Interviewer: The starting design is a nanobody against a bacterial nucleotidyltransferase domain protein.

The target is: MKNKQIKNKKLKSLLPKIENRIRTTFGSKVLKIILFGSYARGDYNSESDVDIFVLINDNNLRKYRKDRVKIITEFLESNNLLLSIRIITADNFSTYKDVIPFYQNVMSQGITLYG

The nanobody is: DVQLVESGGGLVQPGGSLRLSCAASGFTFSDYSMGWFRQAPGKEREFIGAIYYKNGITFYAISEKGRFTISRDNSKNTLYLQMNSLRPEDTAVYYCAKVKEGFSKYEEDYDYWGQGTLVTVSS

Co-folded model of the target and the binder:
Amino acid sequence: MKNKQIKNKKLKSLLPKIENRIRTTFGSKVLKIILFGSYARGDYNSESDVDIFVLINDNNLRKYRKDRVKIITEFLESNNLLLSIRIITADNFSTYKDVIPFYQNVMSQGITLYG
Amino acid sequence: DVQLVESGGGLVQPGGSLRLSCAASGFTFSDYSMGWFRQAPGKEREFIGAIYYKNGITFYAISEKGRFTISRDNSKNTLYLQMNSLRPEDTAVYYCAKVKEGFSKYEEDYDYWGQGTLVTVSS
């Protein structure tokens, strides 16, 4: 069994906190949390944000956007780490997963944190 | 009334520099994060960068590659964008914007926007 590895030690130690804050703040409708982008690929630099994909079983995203700002602000303030949290509904994902390259890349190249 | 007024745009040669200003009024400027966006002809508006109000930490879109610097002067209620090594691809209308609360790179988390200032990079 081959495990994907995260090169950045600071992020690796923080990922359990990030996953837990997203899951507990967004609630029980969260289906998946996936790290993607440069930190998942290993080609990040000091200017890179941390790309997070959150799949939610809820079509009303307005309530999650305020919570997203809260989470982003917390990690920026406490850890000098900018999270980029992309919230995707289960309906949108199921409709477009076979045609949108972004969704395909997240699923193939991302590192699952939850779900 | 919240107002954001950008200035400092204009015509500049490739390789040149410009400093944009954003004069803010109608709110307690020091209590809010601020950001810069731009929109090139025929393209969607894109995030350039933002500055967090509590500690002044700045974040930039990865495409800027260290050419742009955001700063603020709370005593003058003014946000700045220093742009260096300008390229024709930087031609766009540049907007400053106020974050509703906290910090965000996402356009929907900004509640007030300036009218924009045009930057043209051309020989």

With each chain numbered sequentially, how does it sit?

Designer: All structures and verdicts on binding here come from computation, not measurement. The binder's CDR2 loop lies against a target helix, around Leu76 and Glu77. CDR3 touches the same helix, reaches the target's strand at Ser84, and forms salt bridges with its Asp49, Arg65 and Arg68.

Interviewer: The first step puts tryptophan in place of the binder's Tyr52, isoleucine in place of Lys54 and alanine in place of Tyr106. What happens?

Designer: Tyr52 hydrogen-bonds to target Glu77, Lys54 pairs with its charge, and Tyr106 bonds to target Ser84 and Ile85. Computed binding goes down. No reliable pose emerges, perhaps because polar links to both helix and strand are removed.

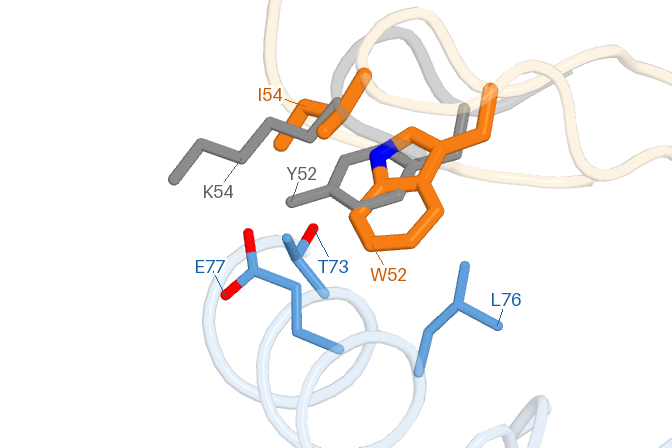
Tryptophan in place of Tyr52 and isoleucine in place of Lys54, with old side chains gray, new ones orange, and target Thr73, Leu76 and Glu77 blue. Dashes in these pictures mark polar contacts in a single prediction; the text counts only contacts that most of the models share.

Interviewer: What about arginine in place of Lys54, lysine in place of Ile57, glycine in place of Phe103 and phenylalanine in place of Tyr106?

Designer: Lys54 and Tyr106 make those polar links, Ile57 grazes target Leu76 and Asn80, and Phe103 covers target Leu76 and Leu82. This comes out behind in the prediction, with no clear placement. Glycine may leave those leucines uncovered.

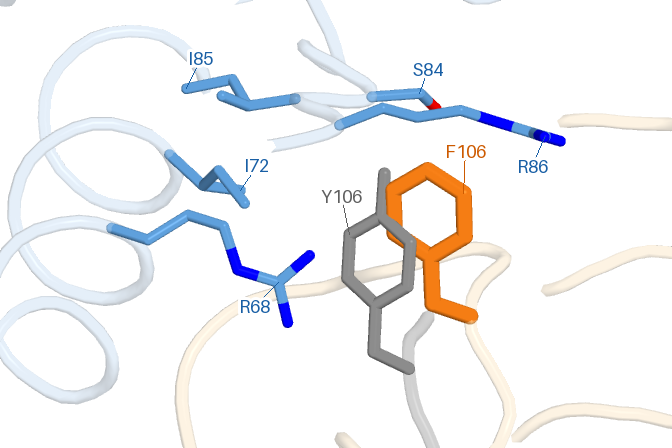
Phenylalanine in place of Tyr106, near target Arg68, Ser84 and Arg86.

Interviewer: And serine in place of Tyr52, arginine in place of Phe59, tyrosine in place of Phe103 and glutamate in place of Asp109?

Designer: All three original rings touch target Leu76, while Asp109 pairs with target Arg68. Computed binding drops, and the pose is uncertain. Small polar or charged groups plausibly suit that greasy patch less well.

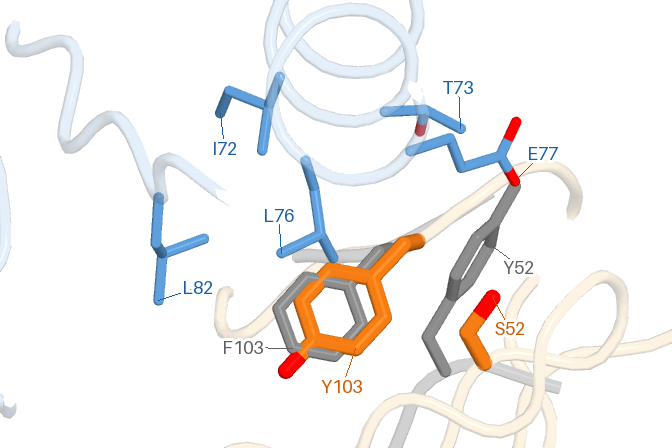
Tyrosine in place of Phe103 and serine in place of Tyr52, near target Leu76 and Leu82.

Interviewer: What comes of lysine in place of Asn55, phenylalanine in place of Gly102 and proline in place of Phe103?

Designer: Asn55 has no steady partner, and Gly102 only brushes the helix. Phe103 covers the two leucines and bonds through its backbone to target Thr73. Computed binding goes up sharply, making this the current lead.

Lys55 hydrogen-bonds to the target's Asn80 and Glu77 backbone. Phe102 lies across target Val69, Ile72 and Thr73, while Pro103 keeps the leucine contacts without the backbone bond. Binder Thr58 and Tyr60 also gain bonds to target Glu47. The new ring probably buries hydrophobic surface, and proline may stiffen the loop, but their contributions and lysine's cannot be separated.

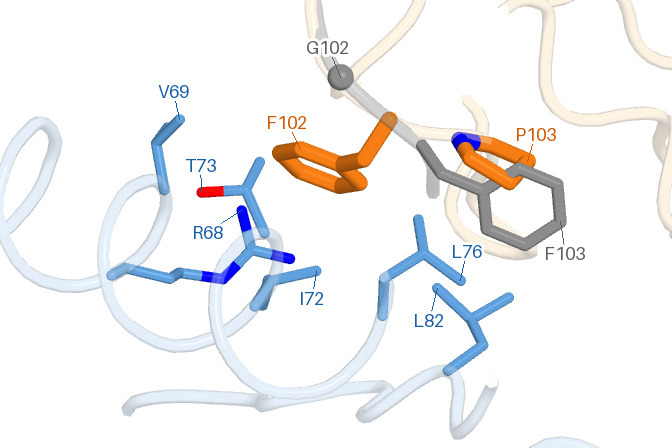
Proline in place of Phe103 and phenylalanine in place of Gly102, near target Val69, Ile72 and Leu76, with the old binder overlaid on the new pose.

Interviewer: From that lead, what about arginine in place of Lys55, leucine in place of Glu101, glutamine in place of Lys105 and aspartate in place of Glu108?

Designer: Lys55 makes its new bonds, Glu101 touches target Val69, Lys105 pairs with target Asp49 and Asp51, and Glu108 skims target Arg86. The variant comes out far behind in the prediction, without a dependable pose. Losing the positive charge beside two aspartates is a likely cost.

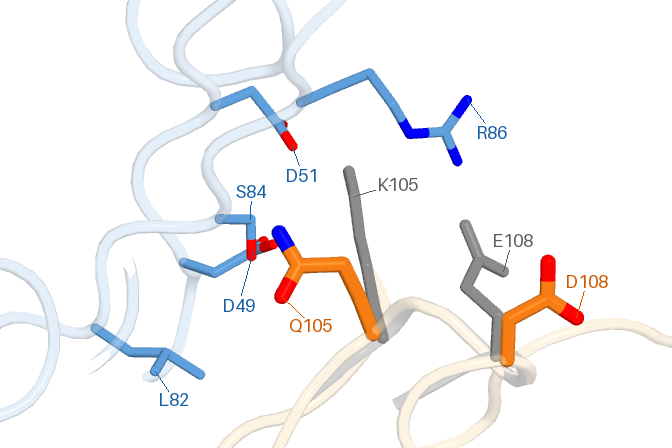
Glutamine in place of Lys105 and aspartate in place of Glu108, overlaid on the earlier pose near target Asp49, Asp51 and Arg86.

Interviewer: Suppose we have leucine in place of Tyr52, glutamate in place of Lys54, asparagine in place of Lys55 and leucine in place of Phe59?

Designer: The first three engage target Glu77, and Phe59 rests on the leucine patch. Computed binding falls steeply. The binder has no settled position, and its new glutamate may repel Glu77.

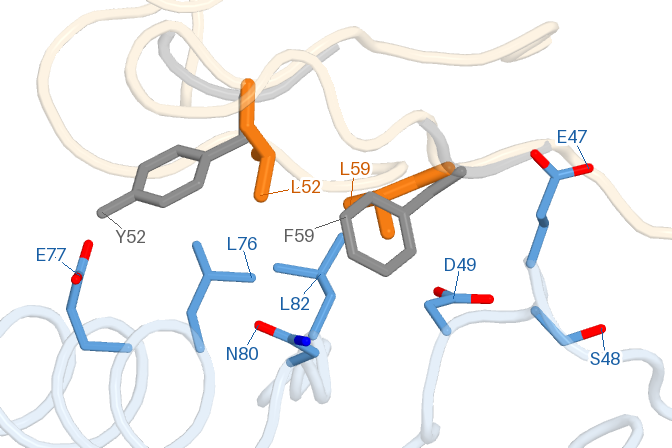
Leucine in place of both Phe59 and Tyr52, overlaid on the earlier pose near target Leu76, Glu77 and Leu82.

Interviewer: How about aspartate in place of Phe59, valine in place of Phe102, alanine in place of Pro103 and glutamate in place of Tyr106?

Designer: The first three cover hydrophobic surface on and beside the helix, and Tyr106 lies against target Ser84 and Arg86. Computed binding goes far down, leaving no trustworthy pose. Removing three rings probably sacrifices too much packing.

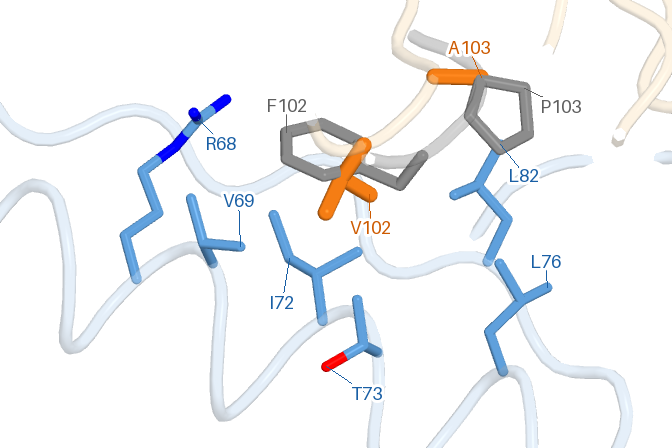
Valine in place of Phe102 and alanine in place of Pro103, overlaid on the earlier pose near target Val69, Ile72 and Leu82.

Interviewer: This step has aspartate in place of Lys55, leucine in place of Val99, glycine in place of Phe102 and phenylalanine in place of Pro103. The result?

Designer: Val99 has no regular contact, while the others hold the helix and adjoining loop. It lands well behind in the prediction. The pose shifts, Asp55 and Leu99 find no steady partner, and Gly102 hardly reaches the helix. Phe103 regains its bond to target Thr73, which apparently cannot compensate.

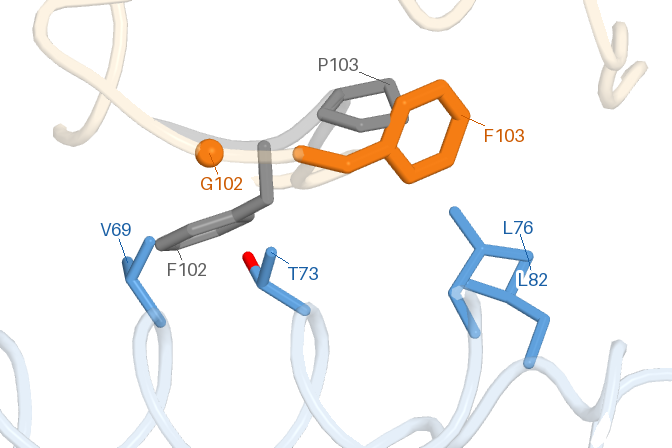
Phenylalanine in place of Pro103 and glycine in place of Phe102, near target Thr73 and Leu76, with the old binder overlaid on the new pose.

Interviewer: And tryptophan in place of Tyr53, glycine in place of both Lys55 and Phe102, and tyrosine in place of Pro103?

Designer: Tyr53 lacks a steady partner, and the others make those same helix and loop contacts. Computed binding goes down heavily. In a shifted pose, Tyr103 bonds to target Asp49 and touches Leu82, but Trp53 and the glycines contact little. Losing the lysine and phenylalanine side chains again looks costly.

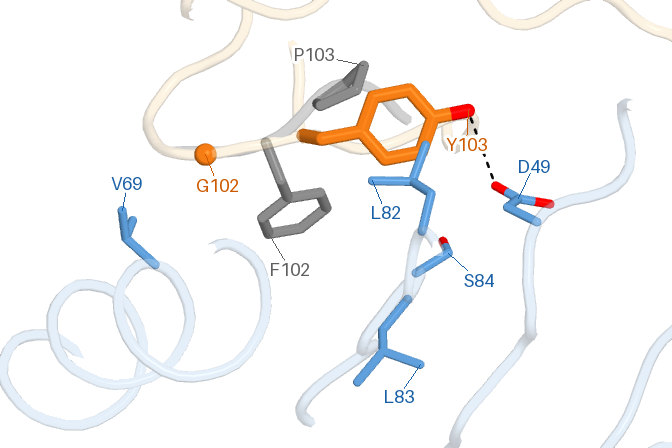
Tyrosine in place of Pro103 and glycine in place of Phe102, near target Asp49, Val69 and Leu82, with the old binder overlaid on the new pose.

Interviewer: What of proline in place of Ile57, methionine in place of Glu101, valine in place of Pro103 and arginine in place of Tyr106?

Designer: In order, they touch the target's Asn80, Val69, leucine patch and strand. The prediction puts this far behind, with no convincing pose. Arginine may be repelled by target Arg86, and proline could distort CDR2.

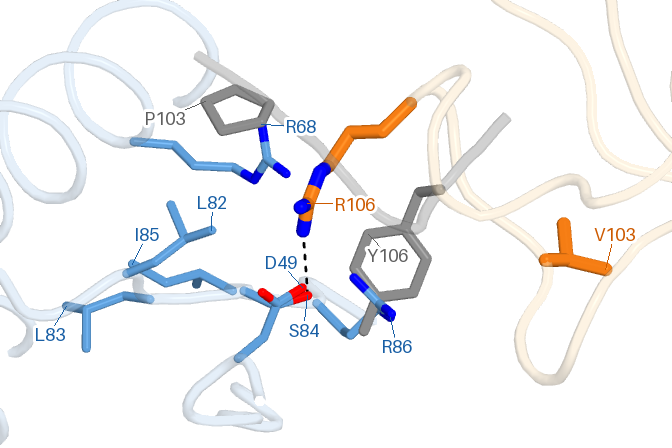
Arginine in place of Tyr106 and valine in place of Pro103, near target Leu82, Ser84 and Arg86.

Interviewer: Then arginine in place of Lys55, glycine in place of Pro103, and tyrosine in place of both Ile57 and Lys105?

Designer: Lys55 and Ile57 meet target Asn80, Pro103 the leucines, and Lys105 the aspartates. Computed binding drops a long way, and the placement is unclear. Lost salt bridges and a looser CDR3 could both contribute.

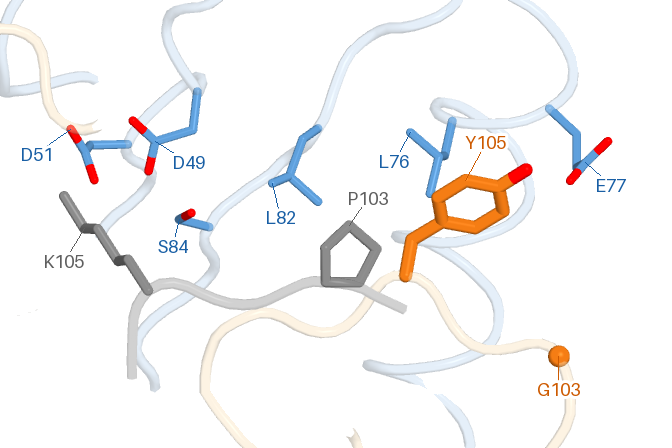
Tyrosine in place of Lys105 and glycine in place of Pro103, overlaid on the earlier pose near target Asp49, Asp51 and Leu82.

Interviewer: What follows from arginine in place of Lys54, leucine in place of Phe59, glycine in place of Val99 and phenylalanine in place of Tyr106?

Designer: Lys54 pairs with target Glu77, Phe59 covers the leucines, Val99 has no steady contact, and Tyr106 lies on the strand. This comes out ahead in the prediction and becomes the current lead.

Arg54 and Gly99 make no lasting contact, but binder Lys55 takes over the salt bridge to Glu77, which Tyr52 releases. Leu59 meets target Asp49, Phe106 stays against target Ser84 and Arg86, and binder Lys100 reaches target Val69. The hydroxyl at 106 seems dispensable here, though the contacts don't reveal which mutation helps. Three of these mutations appeared in losing combinations, so context matters.

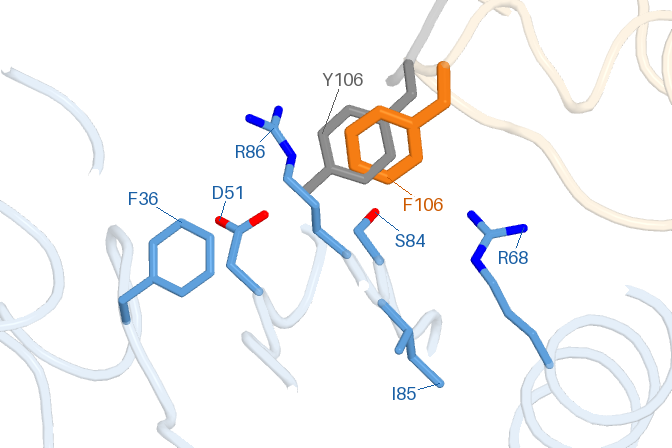
Phenylalanine in place of Tyr106, near target Ser84, Ile85 and Arg86.

Interviewer: On that background, what about tyrosine in place of both Ile57 and Lys105, phenylalanine in place of Leu59 and leucine in place of Lys100?

Designer: Ile57 brushes the leucines, Lys105 holds the aspartates, and Leu59 and Lys100 touch target Asp49 and Val69 respectively. Computed binding plunges. The binder sits differently, with its Tyr57 against target Tyr96, Phe59 against target Asn92, Tyr105 against target Leu61, and Leu100 unengaged. Losing the charge pairs may release it from its site.

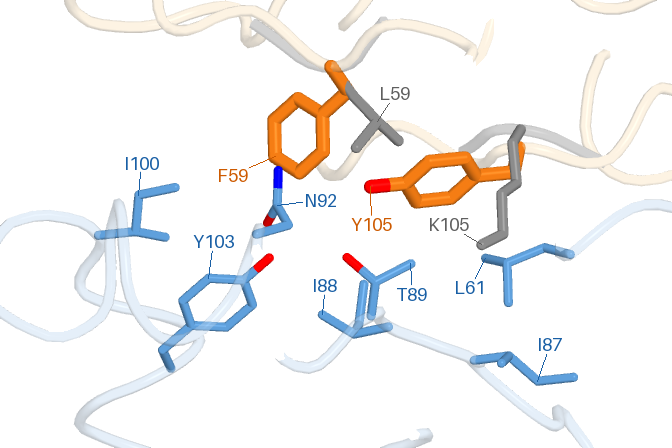
Tyrosine in place of Lys105 and phenylalanine in place of Leu59, near target Leu61 and Asn92, with the old binder overlaid on the new pose.

Interviewer: And threonine in place of Tyr52, asparagine in place of Thr58, lysine in place of Phe106 and tryptophan in place of Asp109?

Designer: Tyr52 touches target Leu76, Thr58 grazes target Glu47, Phe106 covers the strand, and Asp109 pairs with target Arg68. This falls far behind in the prediction, its pose unresolved. Adding a positive charge and removing a negative one near target arginines is probably unfavorable.

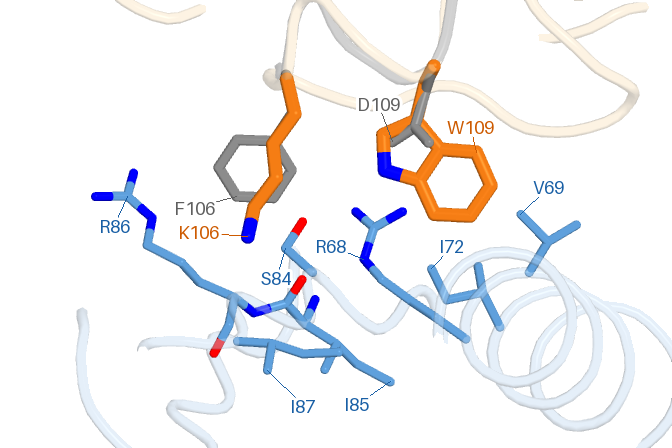
Lysine in place of Phe106 and tryptophan in place of Asp109, overlaid on the earlier pose near target Arg68 and Arg86.

Interviewer: How does it fare with proline in place of Ile57, valine in place of Phe102, methionine in place of Phe106 and alanine in place of Asp109?

Designer: Ile57 skims the leucines, the rings cover helix and strand, and Asp109 holds target Arg68. Computed binding goes down greatly. No firm pose appears, possibly because two packing surfaces and a salt bridge change together.

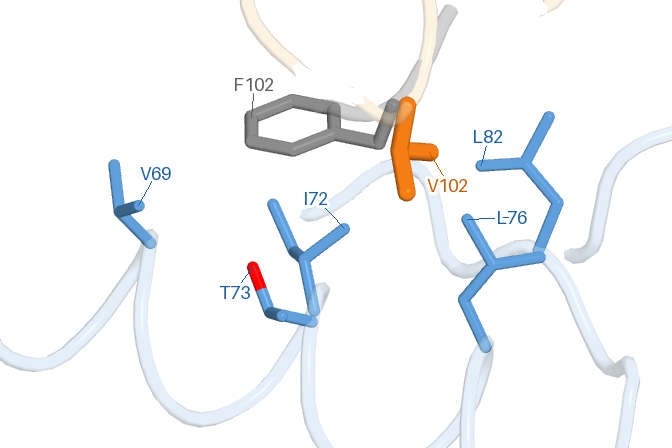
Valine in place of Phe102, overlaid on the earlier pose near target Val69 and Ile72.

Interviewer: What about tyrosine in place of Lys55, Thr58 and Leu59, with glutamine in place of Phe106?

Designer: Lys55 engages target Leu76, Glu77 and Asn80, Thr58 and Leu59 sit by the target's acidic loop, and Phe106 meets the strand. The variant comes out far behind in the prediction and cannot be placed reliably. Tyrosine lacks lysine's charge, and three new rings may crowd CDR2.

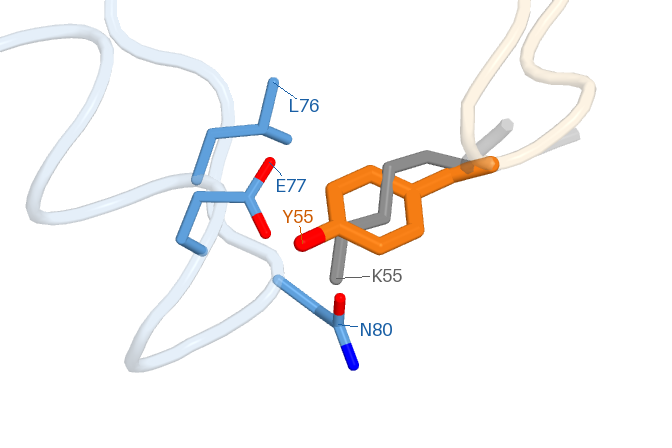
Tyrosine in place of Lys55, overlaid on the earlier pose near target Leu76, Glu77 and Asn80.

Interviewer: And asparagine in place of Asp31, tryptophan in place of Tyr53, phenylalanine in place of Leu59 and tyrosine in place of Lys105?

Designer: The first two have no stable contacts, Leu59 touches target Asp49, and Lys105 pairs with both aspartates. Computed binding sinks sharply, with no credible pose. The lysine's lost charge is again a plausible cause.

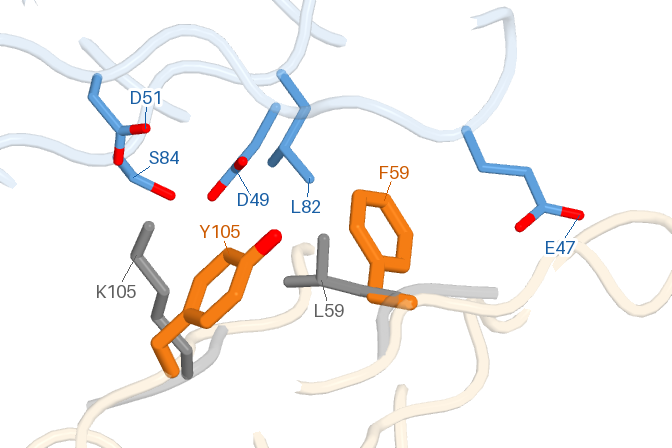
Tyrosine in place of Lys105 and phenylalanine in place of Leu59, overlaid on the earlier pose near target Asp49 and Asp51.

Interviewer: What happens with asparagine in place of Lys55, phenylalanine in place of Glu101, methionine in place of Phe102 and tyrosine in place of Asp109?

Designer: Lys55 and Asp109 form salt bridges, Glu101 grazes target Leu76, and Phe102 covers target Val69 and Ile72. The prediction leaves this well behind. Its pose is uncertain, perhaps because two charge pairs go along with the ring on the helix.

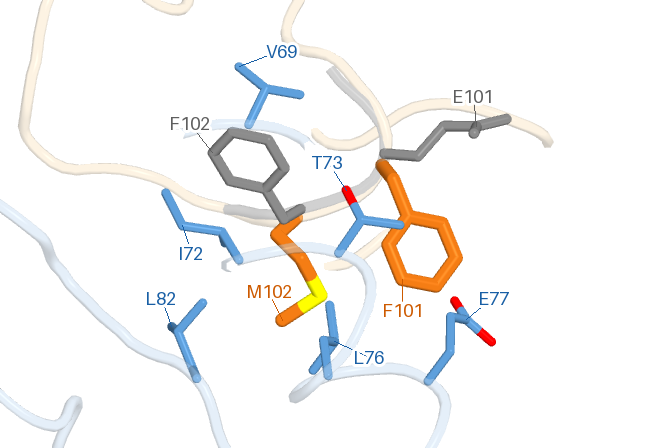
Methionine in place of Phe102 and phenylalanine in place of Glu101, overlaid on the earlier pose near target Val69, Ile72 and Leu76.

Interviewer: Which design is best overall?

Designer: The current lead, combining the fourth and twelfth steps, is far ahead of the start in predicted binding and has a confidently modelled interface.

Its sequence is: DVQLVESGGGLVQPGGSLRLSCAASGFTFSDYSMGWFRQAPGKEREFIGAIYYRKGITLYAISEKGRFTISRDNSKNTLYLQMNSLRPEDTAVYYCAKGKEFPSKFEEDYDYWGQGTLVTVSS

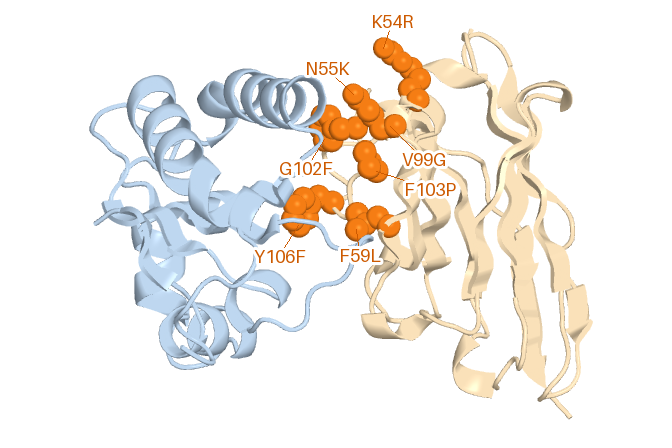
The final complex, with the target pale blue, the binder pale orange and side chains that differ from the start as orange spheres.

Interviewer: So what does this target want from a binder?

Designer: The predictions favor a hydrophobic center bordered by matching charges. In the center, binder Phe102 covers target Val69 and Ile72, Tyr52 meets target Leu76, Pro103 meets target Leu82, and Phe106 lies against target Ser84 and Arg86. Around them, binder Lys55 pairs with target Glu77, Lys105 with target Asp49 and Asp51, and Glu108 and Asp109 with target Arg68.

They disfavor combinations that remove the rings at binder positions 52, 102 or 106, replace Lys55, Lys105 or Asp109, or bring like charges together. Since every step changes several residues, these preferences are inferred from groups of mutations, and none is established alone.